The target is the type IV secretory pathway protease TraF from Bradyrhizobium.

Target sequence: MLASFAAGTPLVIYNASGSAPLGFYYLAQRLPGKGELAVLRPTPAIELLLVAHDIMPVPVPLLKQVAATPSEEVCRSKEPPGTISVNGQVLAEVQATDRAGRPLPAWDGCVHLVDGEYFLLQPHPFSFDSRYFGPILRCDILGVAFPIWTWNPDG

Starting antibody Fv, numbered sequentially along each chain: VH: EVQLVESGGGLVQPGRSLRLSCTTSGFTFSNNFMSWFRQAPGKGLEWVGFISIESDGATAEYAAFVKGRFTISRDDSRSIAYLQMTSLKPEDTAVYYCSRIDVRYRDIEYWGQGTLVTVSS VL: DILMTQTPLSLSVTPGQPASISCKSSQSLEYLGGYQYLYWYLQKPGQSPQLLIYEGSKRASGVPERFSGSGSGTDFTLKIRRVEAEDVGVYYCMQDQRKTATFGQGTKVEIK

Backbone model:
Amino acid sequence: MLASFAAGTPLVIYNASGSAPLGFYYLAQRLPGKGELAVLRPTPAIELLLVAHDIMPVPVPLLKQVAATPSEEVCRSKEPPGTISVNGQVLAEVQATDRAGRPLPAWDGCVHLVDGEYFLLQPHPFSFDSRYFGPILRCDILGVAFPIWTWNPDG
Amino acid sequence: EVQLVESGGGLVQPGRSLRLSCTTSGFTFSNNFMSWFRQAPGKGLEWVGFISIESDGATAEYAAFVKGRFTISRDDSRSIAYLQMTSLKPEDTAVYYCSRIDVRYRDIEYWGQGTLVTVSS
Amino acid sequence: DILMTQTPLSLSVTPGQPASISCKSSQSLEYLGGYQYLYWYLQKPGQSPQLLIYEGSKRASGVPERFSGSGSGTDFTLKIRRVEAEDVGVYYCMQDQRKTATFGQGTKVEIK
């Protein structure tokens, strides 16, 4: 079920994406802290990327963990393999292409997150998150997701 | 105070049907997933199934040993959850408990006191 | 089907002494981010079950600090630092990794 496109903000959301546990989550209407699961409303640009890379039907909210908050520095390295670091600590690798060999969005260098900016990064190696589309604005965050009844994909 | 009271248990013959009710009070029923569990006399716990909230489509899931025979439903206007049991077997003999999972307070579970279902010739 | 095996099945404890209960699953209960699909319940004599631990190690609301859960993957442990008279009952582990849930066979804890 795709509750993200209904008018208003739903109390319970369903996650169908394997980058986080599948199933039912409570949506708390507040800004997320570091380490919490943010519920992202994709921007039109992100929606186009999701479709172009066969990731999710559009429009769908995304559940991604907050890896960095305002005042932190996030860097994406140029040299292969690409990496994401937060305050100098490497947290993830970046894929050059999706599973079909299509190039994924690239950026490089460092960004200092300002007020209202969040960097979202899941542990899943193929998660489509800020490692490709950069920081997310506060206004695109619906809230924080907390599991109610969840399960592993391919149970 | 939060209350869950199961009712509708009793002695039934194999192959027959029975509907259990879980009457609730003291919380906002519409914000709660409802689960059913059972415990055969002198045995351990088994999960039966759950039902999600109406705003999320009231989706239900079941344990394999009851799937196709049991149906969970909810009546939010009365704050009651139901377990409809059909094609009952002796191995369905158990105390049946309902439980709630508040969508906002995931670290809290409340259970009813149970109702005994005995399936015997 | 994920099989949940508890040991021991029965445990007699002197008040004030520690207790430890093991739960092993036939498959890993871990998912991304270290999430553990493992719960502990206590059923006191004559009462309905109550949740003690969720996500492998998080105490449910109102559960005393003497209870702790640990472990990951297939091996989990419930510990009671100092057993009290009110802690008697049957302890169950449960998993819900595959959308459906199964329990261990239970561990009866008694005061000697």

All structures and effects on binding described here are computed predictions, not measured results.

## Candidate 1

Heavy Phe50 rests against target Phe24 and Trp149, and heavy Ile101 also meets Trp149. Claim: heavy F50W + I101V is a better predicted binder than the starting design, our initial template. Agree or disagree?

Result: Disagree; it is predicted to bind worse. The variant cannot be placed reliably on the target. Enlarging one side chain while shortening the other may spoil the fit around target Trp149.

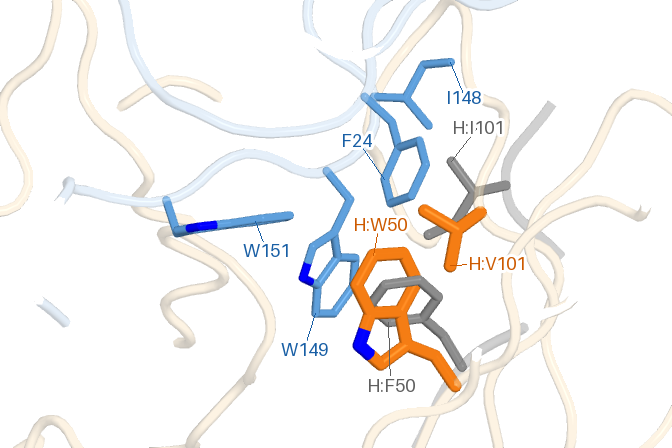
Heavy F50W + I101V overlaid on the template's pose, with old side chains gray, new ones orange, and target Phe24, Ile148, Trp149 and Trp151 blue. These views use one predicted model apiece and draw its polar contacts as dashes; the text follows the consensus of the predictions, so the two can differ.

## Candidate 2

Light Glu30 grazes target Asn152, while light Tyr31 hydrogen-bonds to the backbone of target Gly18 and lies against Pro21, Asn152 and Pro153. Is predicted binding preserved, improved or reduced following light E30H + Y31M?

Result: Reduced, and no dependable binding arrangement emerges. Methionine lacks tyrosine's ring and hydroxyl, a plausible cause, although the histidine may contribute.

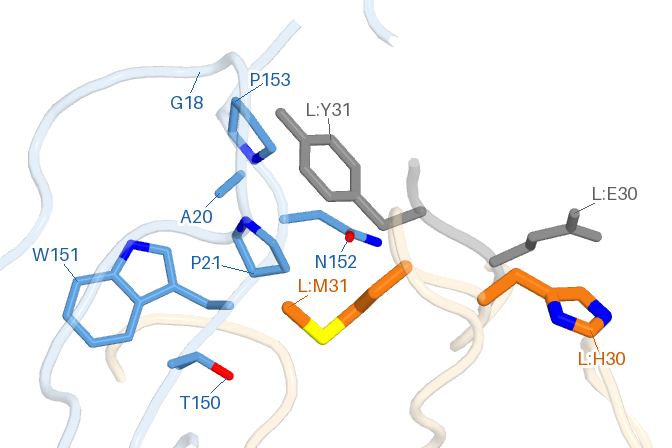
Light E30H + Y31M with target Gly18, Pro21, Asn152 and Pro153.

## Candidate 3

Heavy Val103 touches target Leu11, Val12, Tyr26 and Ile148. Light Tyr37 contacts target Trp151 and Asn152, hydrogen-bonding to the Trp151 backbone. Is heavy V103I + light Y37F a gain-of-affinity change?

Result: Yes, predicted affinity improves, and this becomes the template. Heavy Ile103 keeps valine's contacts except target Leu11. Light Phe37 gives up the hydrogen bond but adds target Pro21 and Thr150. New hydrogen bonds link light Tyr31 to the backbone of target Ser19 and Ala20, and the light Glu30 backbone to target Asn152. The light loop may sit better, but neither change can be credited alone.

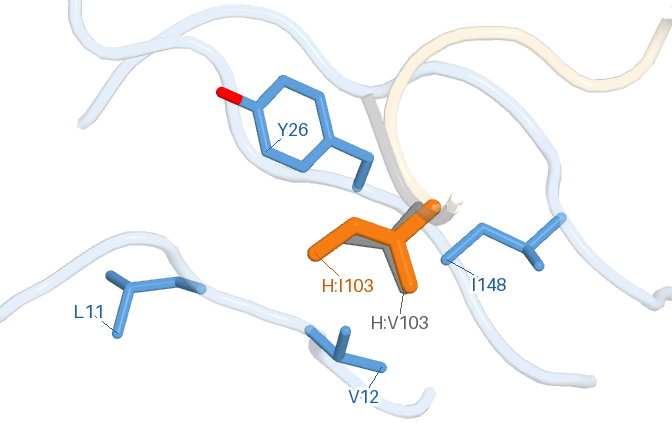
Heavy V103I with target Leu11, Val12, Tyr26 and Ile148.

## Candidate 4

In this template, heavy Asn31 has no consistent target contact, and heavy Arg106 hydrogen-bonds to the backbone of target Ile148. How would binding shift if the binder took on heavy N31G + R106N?

Result: It is predicted to weaken greatly, leaving the complex uncertain. Asparagine is probably too short to make arginine's bond, and glycine may loosen its own loop.

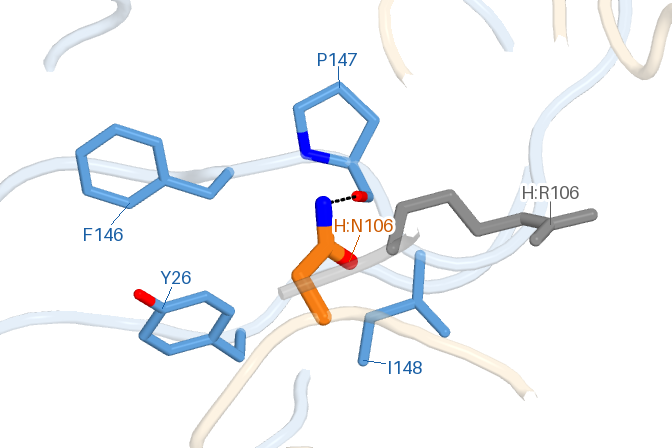
Heavy R106N with target Tyr26, Phe146, Pro147 and Ile148.

## Candidate 5

Heavy Phe50 still meets target Phe24 and Trp149. Light Tyr31 bonds to the target backbone from Gly18 to Ala20 and leans on Ala20, Pro21 and Pro153. Could heavy F50W + light Y31I give a tighter hold?

Result: No, the predicted hold is far looser, with no trustworthy placement. Isoleucine cannot supply tyrosine's side-chain hydrogen bonds, and tryptophan may be too bulky.

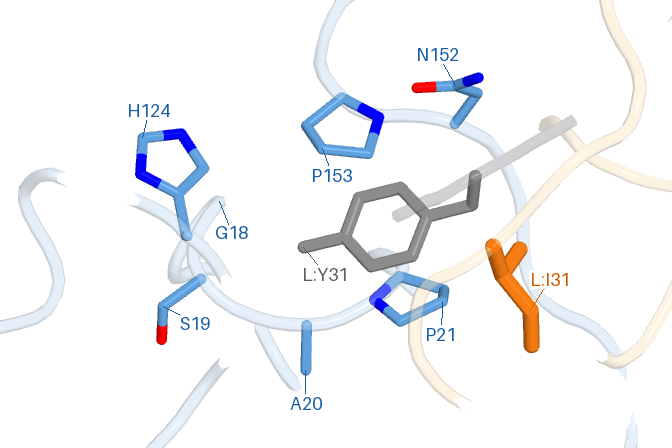
Light Y31I overlaid on the template's pose, with target Gly18 through Pro21 and Pro153.

## Candidate 6

Heavy Asp56 touches target Val12. Light Gln97 lies against target Asn152 and hydrogen-bonds to it through both backbone and side chain. Claim: heavy D56T + light Q97S is a better predicted binder than the template. Agree or disagree?

Result: Agree, it is predicted to bind better, and both changes carry forward. Heavy Thr56 reaches target Phe24 as well as Val12, while light Ser97 keeps only the backbone bond. Heavy Phe33 gains target Trp149, and heavy Ser52 regains target Phe24. Removing a charge beside a hydrophobic patch plausibly helps, though its effect is not isolated.

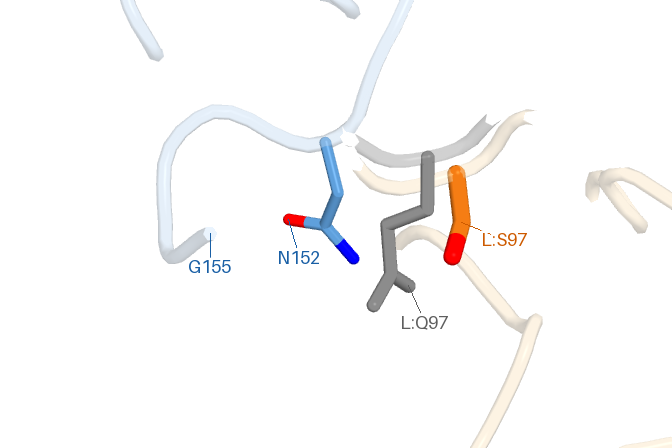
Light Q97S with target Asn152 and Gly155.

## Candidate 7

Heavy Asn31 lacks a stable target partner, and heavy Ser52 sits against target Phe24. Is heavy N31D + S52T a gain-of-affinity change?

Result: No, predicted affinity drops sharply. Heavy Asp31 touches target Pro10 and heavy Thr52 retains Phe24, but heavy Phe50 loses that ring and light Glu30 loses its bond to target Asn152. A negative charge near nonpolar Pro10 may be costly.

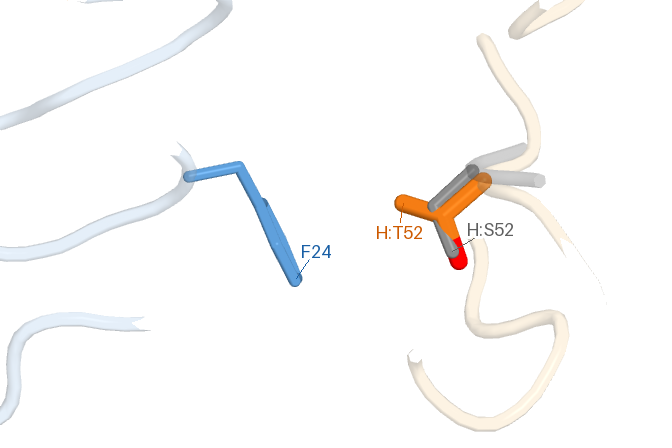
Heavy S52T with target Phe24.

## Candidate 8

Light Asp96 skims target Trp149, Thr150 and Trp151, and light Arg98 contacts target Gly155. How would binding shift with light D96K + R98W?

Result: Modelled binding weakens greatly. Light Lys96 meets target Trp149 and light Trp98 stays on Gly155, but heavy Arg106 lets go of target Ile148, and light Glu30 no longer bonds to target Asn152. The charge reversal or the added bulk may disturb these neighboring anchors.

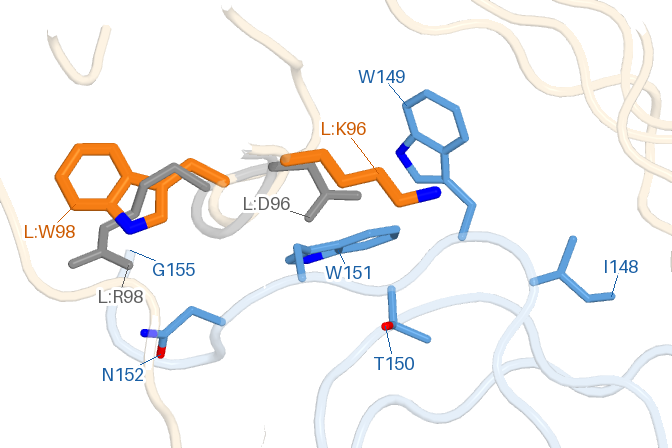
Light D96K + R98W with target Ile148 through Asn152 and Gly155.

## Candidate 9

Heavy Ser52 touches target Phe24, and light Glu30 bonds through its backbone to target Asn152. Is predicted binding preserved, improved or reduced following heavy S52T + light E30Q?

Result: Roughly preserved, so the template stays. Both contacts persist, and a backbone bond need not depend on the side chain. Heavy Phe50 again loses target Phe24, this time without evident cost, which points to heavy N31D as the likelier problem in candidate 7.

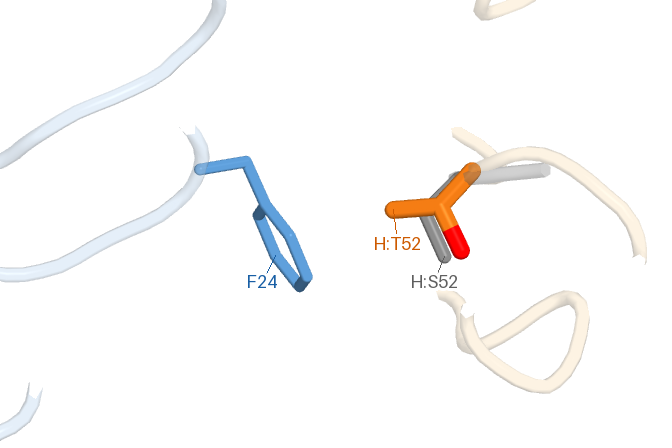
Heavy S52T beside target Phe24.

## Candidate 10

Heavy Ser35 only brushes target Trp149, while light Phe37 nestles against target Pro21, Thr150, Trp151 and Asn152. Could heavy S35Y + light F37Y tighten the hold?

Result: No, the computed hold is much looser, and the binding geometry is unresolved. The starting design accommodates light Tyr37, so crowding by the large heavy Tyr35 seems the stronger suspect.

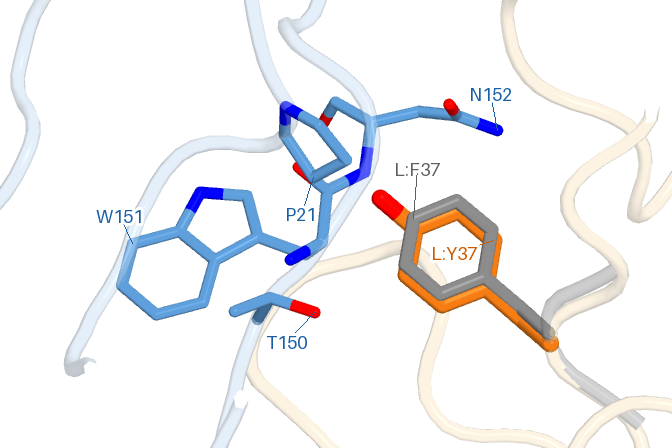
Light F37Y with target Pro21, Thr150, Trp151 and Asn152.

## Candidate 11

Heavy Ser55 makes glancing contact with target Met1, as light Tyr35 does with target Pro147 and Thr150. Claim: heavy S55L + light Y35S is a better predicted binder than the template. Agree or disagree?

Result: Disagree; it is expected to bind worse. Heavy Leu55 merely grazes target Pro10 and Val12, and light Ser35 finds no lasting partner. Heavy Arg106 and light Arg98 lose their packing against target Ile148 and Gly155, respectively. The tyrosine may support the interface indirectly.

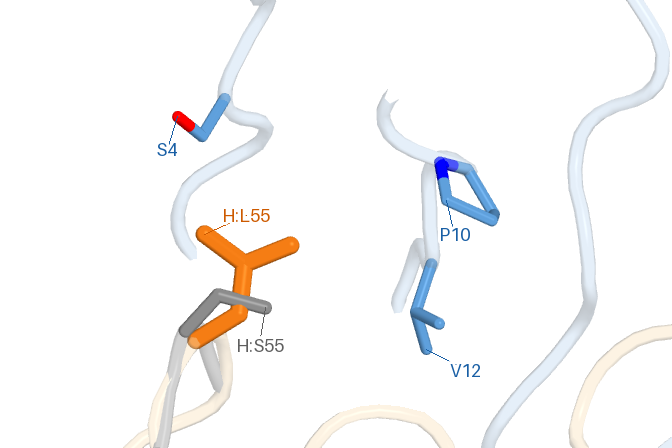
Heavy S55L with target Ser4, Pro10 and Val12.

## Candidate 12

Heavy Arg106 lies along target Ile148 and bonds to its backbone, while light Gly33 just reaches target Pro123. Is predicted binding preserved, improved or reduced following heavy R106G + light G33R?

Result: Reduced. Heavy Gly106 only skims target Pro147 and Ile148, and light Arg33 remains marginal at Pro123. Losing the arginine's grip would explain both this outcome and candidate 4.

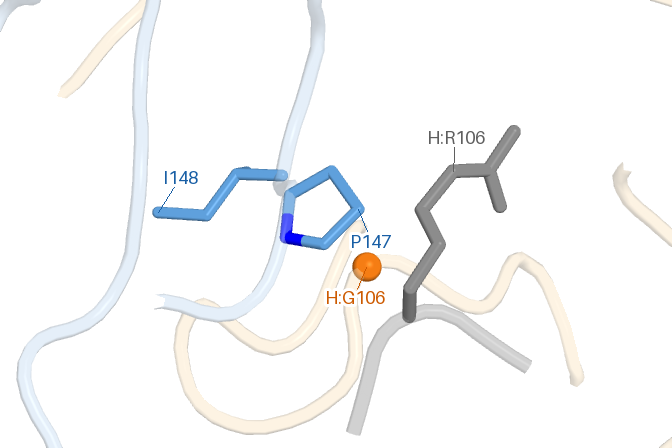
Heavy R106G with target Pro147 and Ile148.

## Candidate 13

Light Tyr31 bonds to the target backbone from Gly18 to Ala20 and contacts Ala20, Pro21 and Pro153. Light Glu55 brushes target Pro147. Is light Y31E + E55L a gain-of-affinity change?

Result: No, predicted affinity falls steeply, and no reliable complex emerges. Glutamate probably substitutes poorly for a ring that lies against prolines and carries a hydrogen-bond donor, though the leucine may also matter.

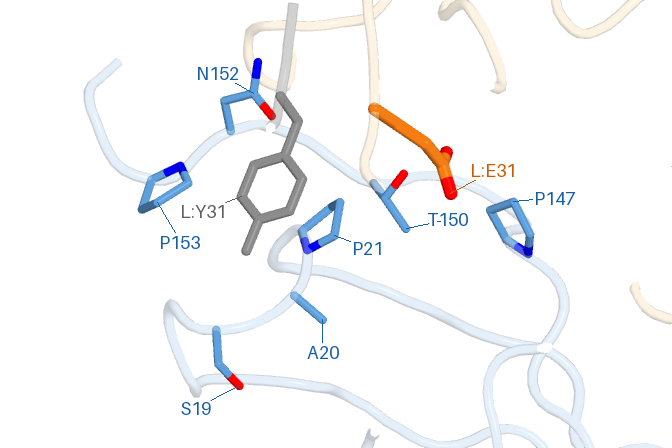
Light Y31E with target Ser19, Ala20, Pro21 and Pro153.

## Candidate 14

Light Phe37 contacts target Pro21 and Thr150 through Asn152, and light Ser97 pairs backbone to backbone with Asn152. How would binding shift with light F37M + S97Y?

Result: It is predicted to weaken severely, with the binder's position left in doubt. Flexible methionine may not replace the flat ring, and tyrosine may crowd the backbone pairing.

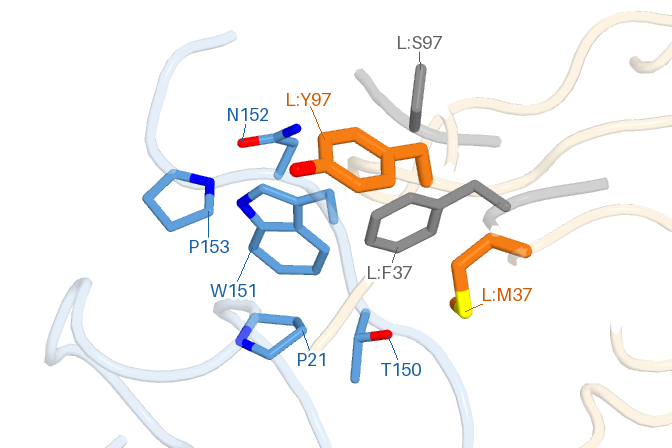
Light F37M + S97Y overlaid on the template's pose, with target Pro21 and Thr150 through Pro153.

## Candidate 15

Heavy Ile103 touches target Val12, Tyr26 and Ile148, while light Gly34 makes no regular target contact. Could heavy I103V + light G34A give a tighter hold?

Result: Yes, the predicted hold is tighter, making this the template. Heavy Val103 trades target Tyr26 for Pro10, which heavy Arg104 also reaches. Light Ala34 has no steady partner, but light Tyr35 gains a hydrogen bond to target Gln122. Light Tyr31 picks up target Asn152 while losing its bonds to Ser19 and Ala20, and the light Glu30 bond also goes. Alanine may reshape or stiffen the loop, but these mixed contacts do not settle the cause.

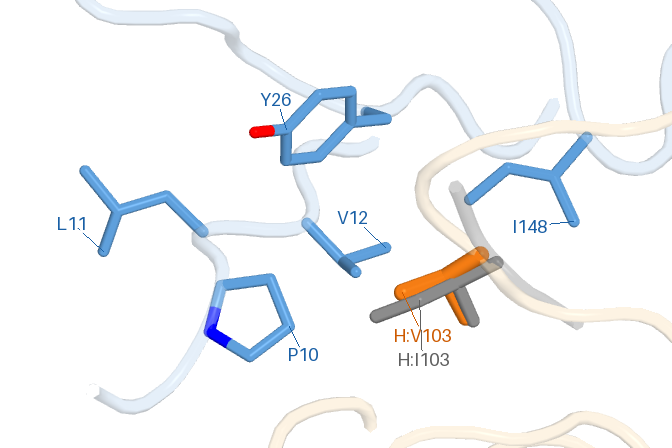
Heavy I103V with target Pro10, Val12, Tyr26 and Ile148.

## Candidate 16

Heavy Ile53 rests on target Val12, and light Ser97 shares a backbone hydrogen bond with target Asn152. Claim: heavy I53P + light S97T is a better predicted binder than the template. Agree or disagree?

Result: Disagree; modelled binding is worse. Light Thr97 keeps the bond and adds packing against target Asn152, but heavy Pro53 scarcely reaches Val12. Heavy Asn31 and Val103 lose target Pro10, and heavy Phe33 loses target Trp149. Proline may distort its loop and shift the heavy chain's fit.

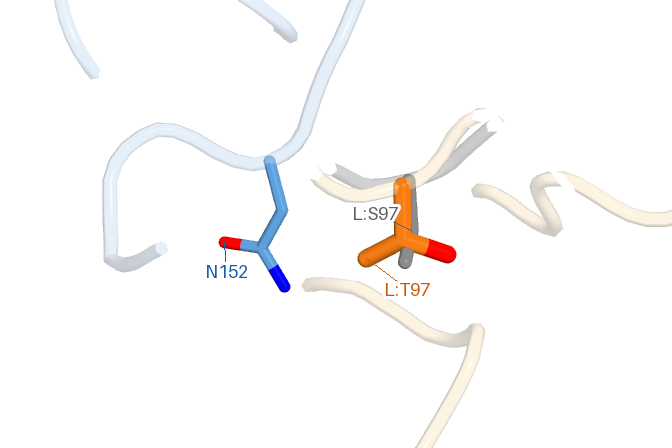
Light S97T with target Asn152.

## What the predictions favor

Candidate 15 is the best design, predicted to bind far better than the start, with moderate confidence in its interface. It carries heavy D56T and light G34A + F37 in place of Tyr37 + Q97S, with heavy position 103 back at valine.

Final sequence: VH: EVQLVESGGGLVQPGRSLRLSCTTSGFTFSNNFMSWFRQAPGKGLEWVGFISIESTGATAEYAAFVKGRFTISRDDSRSIAYLQMTSLKPEDTAVYYCSRIDVRYRDIEYWGQGTLVTVSS VL: DILMTQTPLSLSVTPGQPASISCKSSQSLEYLGAYQFLYWYLQKPGQSPQLLIYEGSKRASGVPERFSGSGSGTDFTLKIRRVEAEDVGVYYCMQDSRKTATFGQGTKVEIK

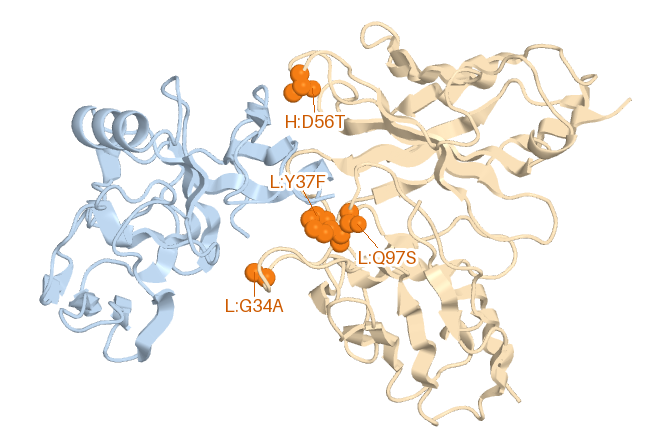
The whole final complex, with the target pale blue, the binder pale orange and side chains that differ from the start as orange spheres.

Because changes come in pairs, preferences at single positions are inferences. On the heavy chain, the predictions favor aromatic and aliphatic side chains over the target's hydrophobic strands. Heavy Phe33, Trp47, Phe50 and Ile101 surround target Trp149, while heavy Ile53, Val103 and neutral Thr56 cover target Val12. Long heavy Arg106 reaches target Ile148.

On the light chain, they favor rings at Tyr31, Tyr35 and Phe37 around target Pro21. Light Ser97 and Lys99 supply backbone hydrogen bonds to target Asn152 and Trp149, and a small side chain suffices at 97.

They argue against removing those rings or heavy Arg106, adding bulk at heavy 35, heavy 50 or light 97, reversing the charge at light 96, and placing aspartate at heavy 31 or proline at heavy 53.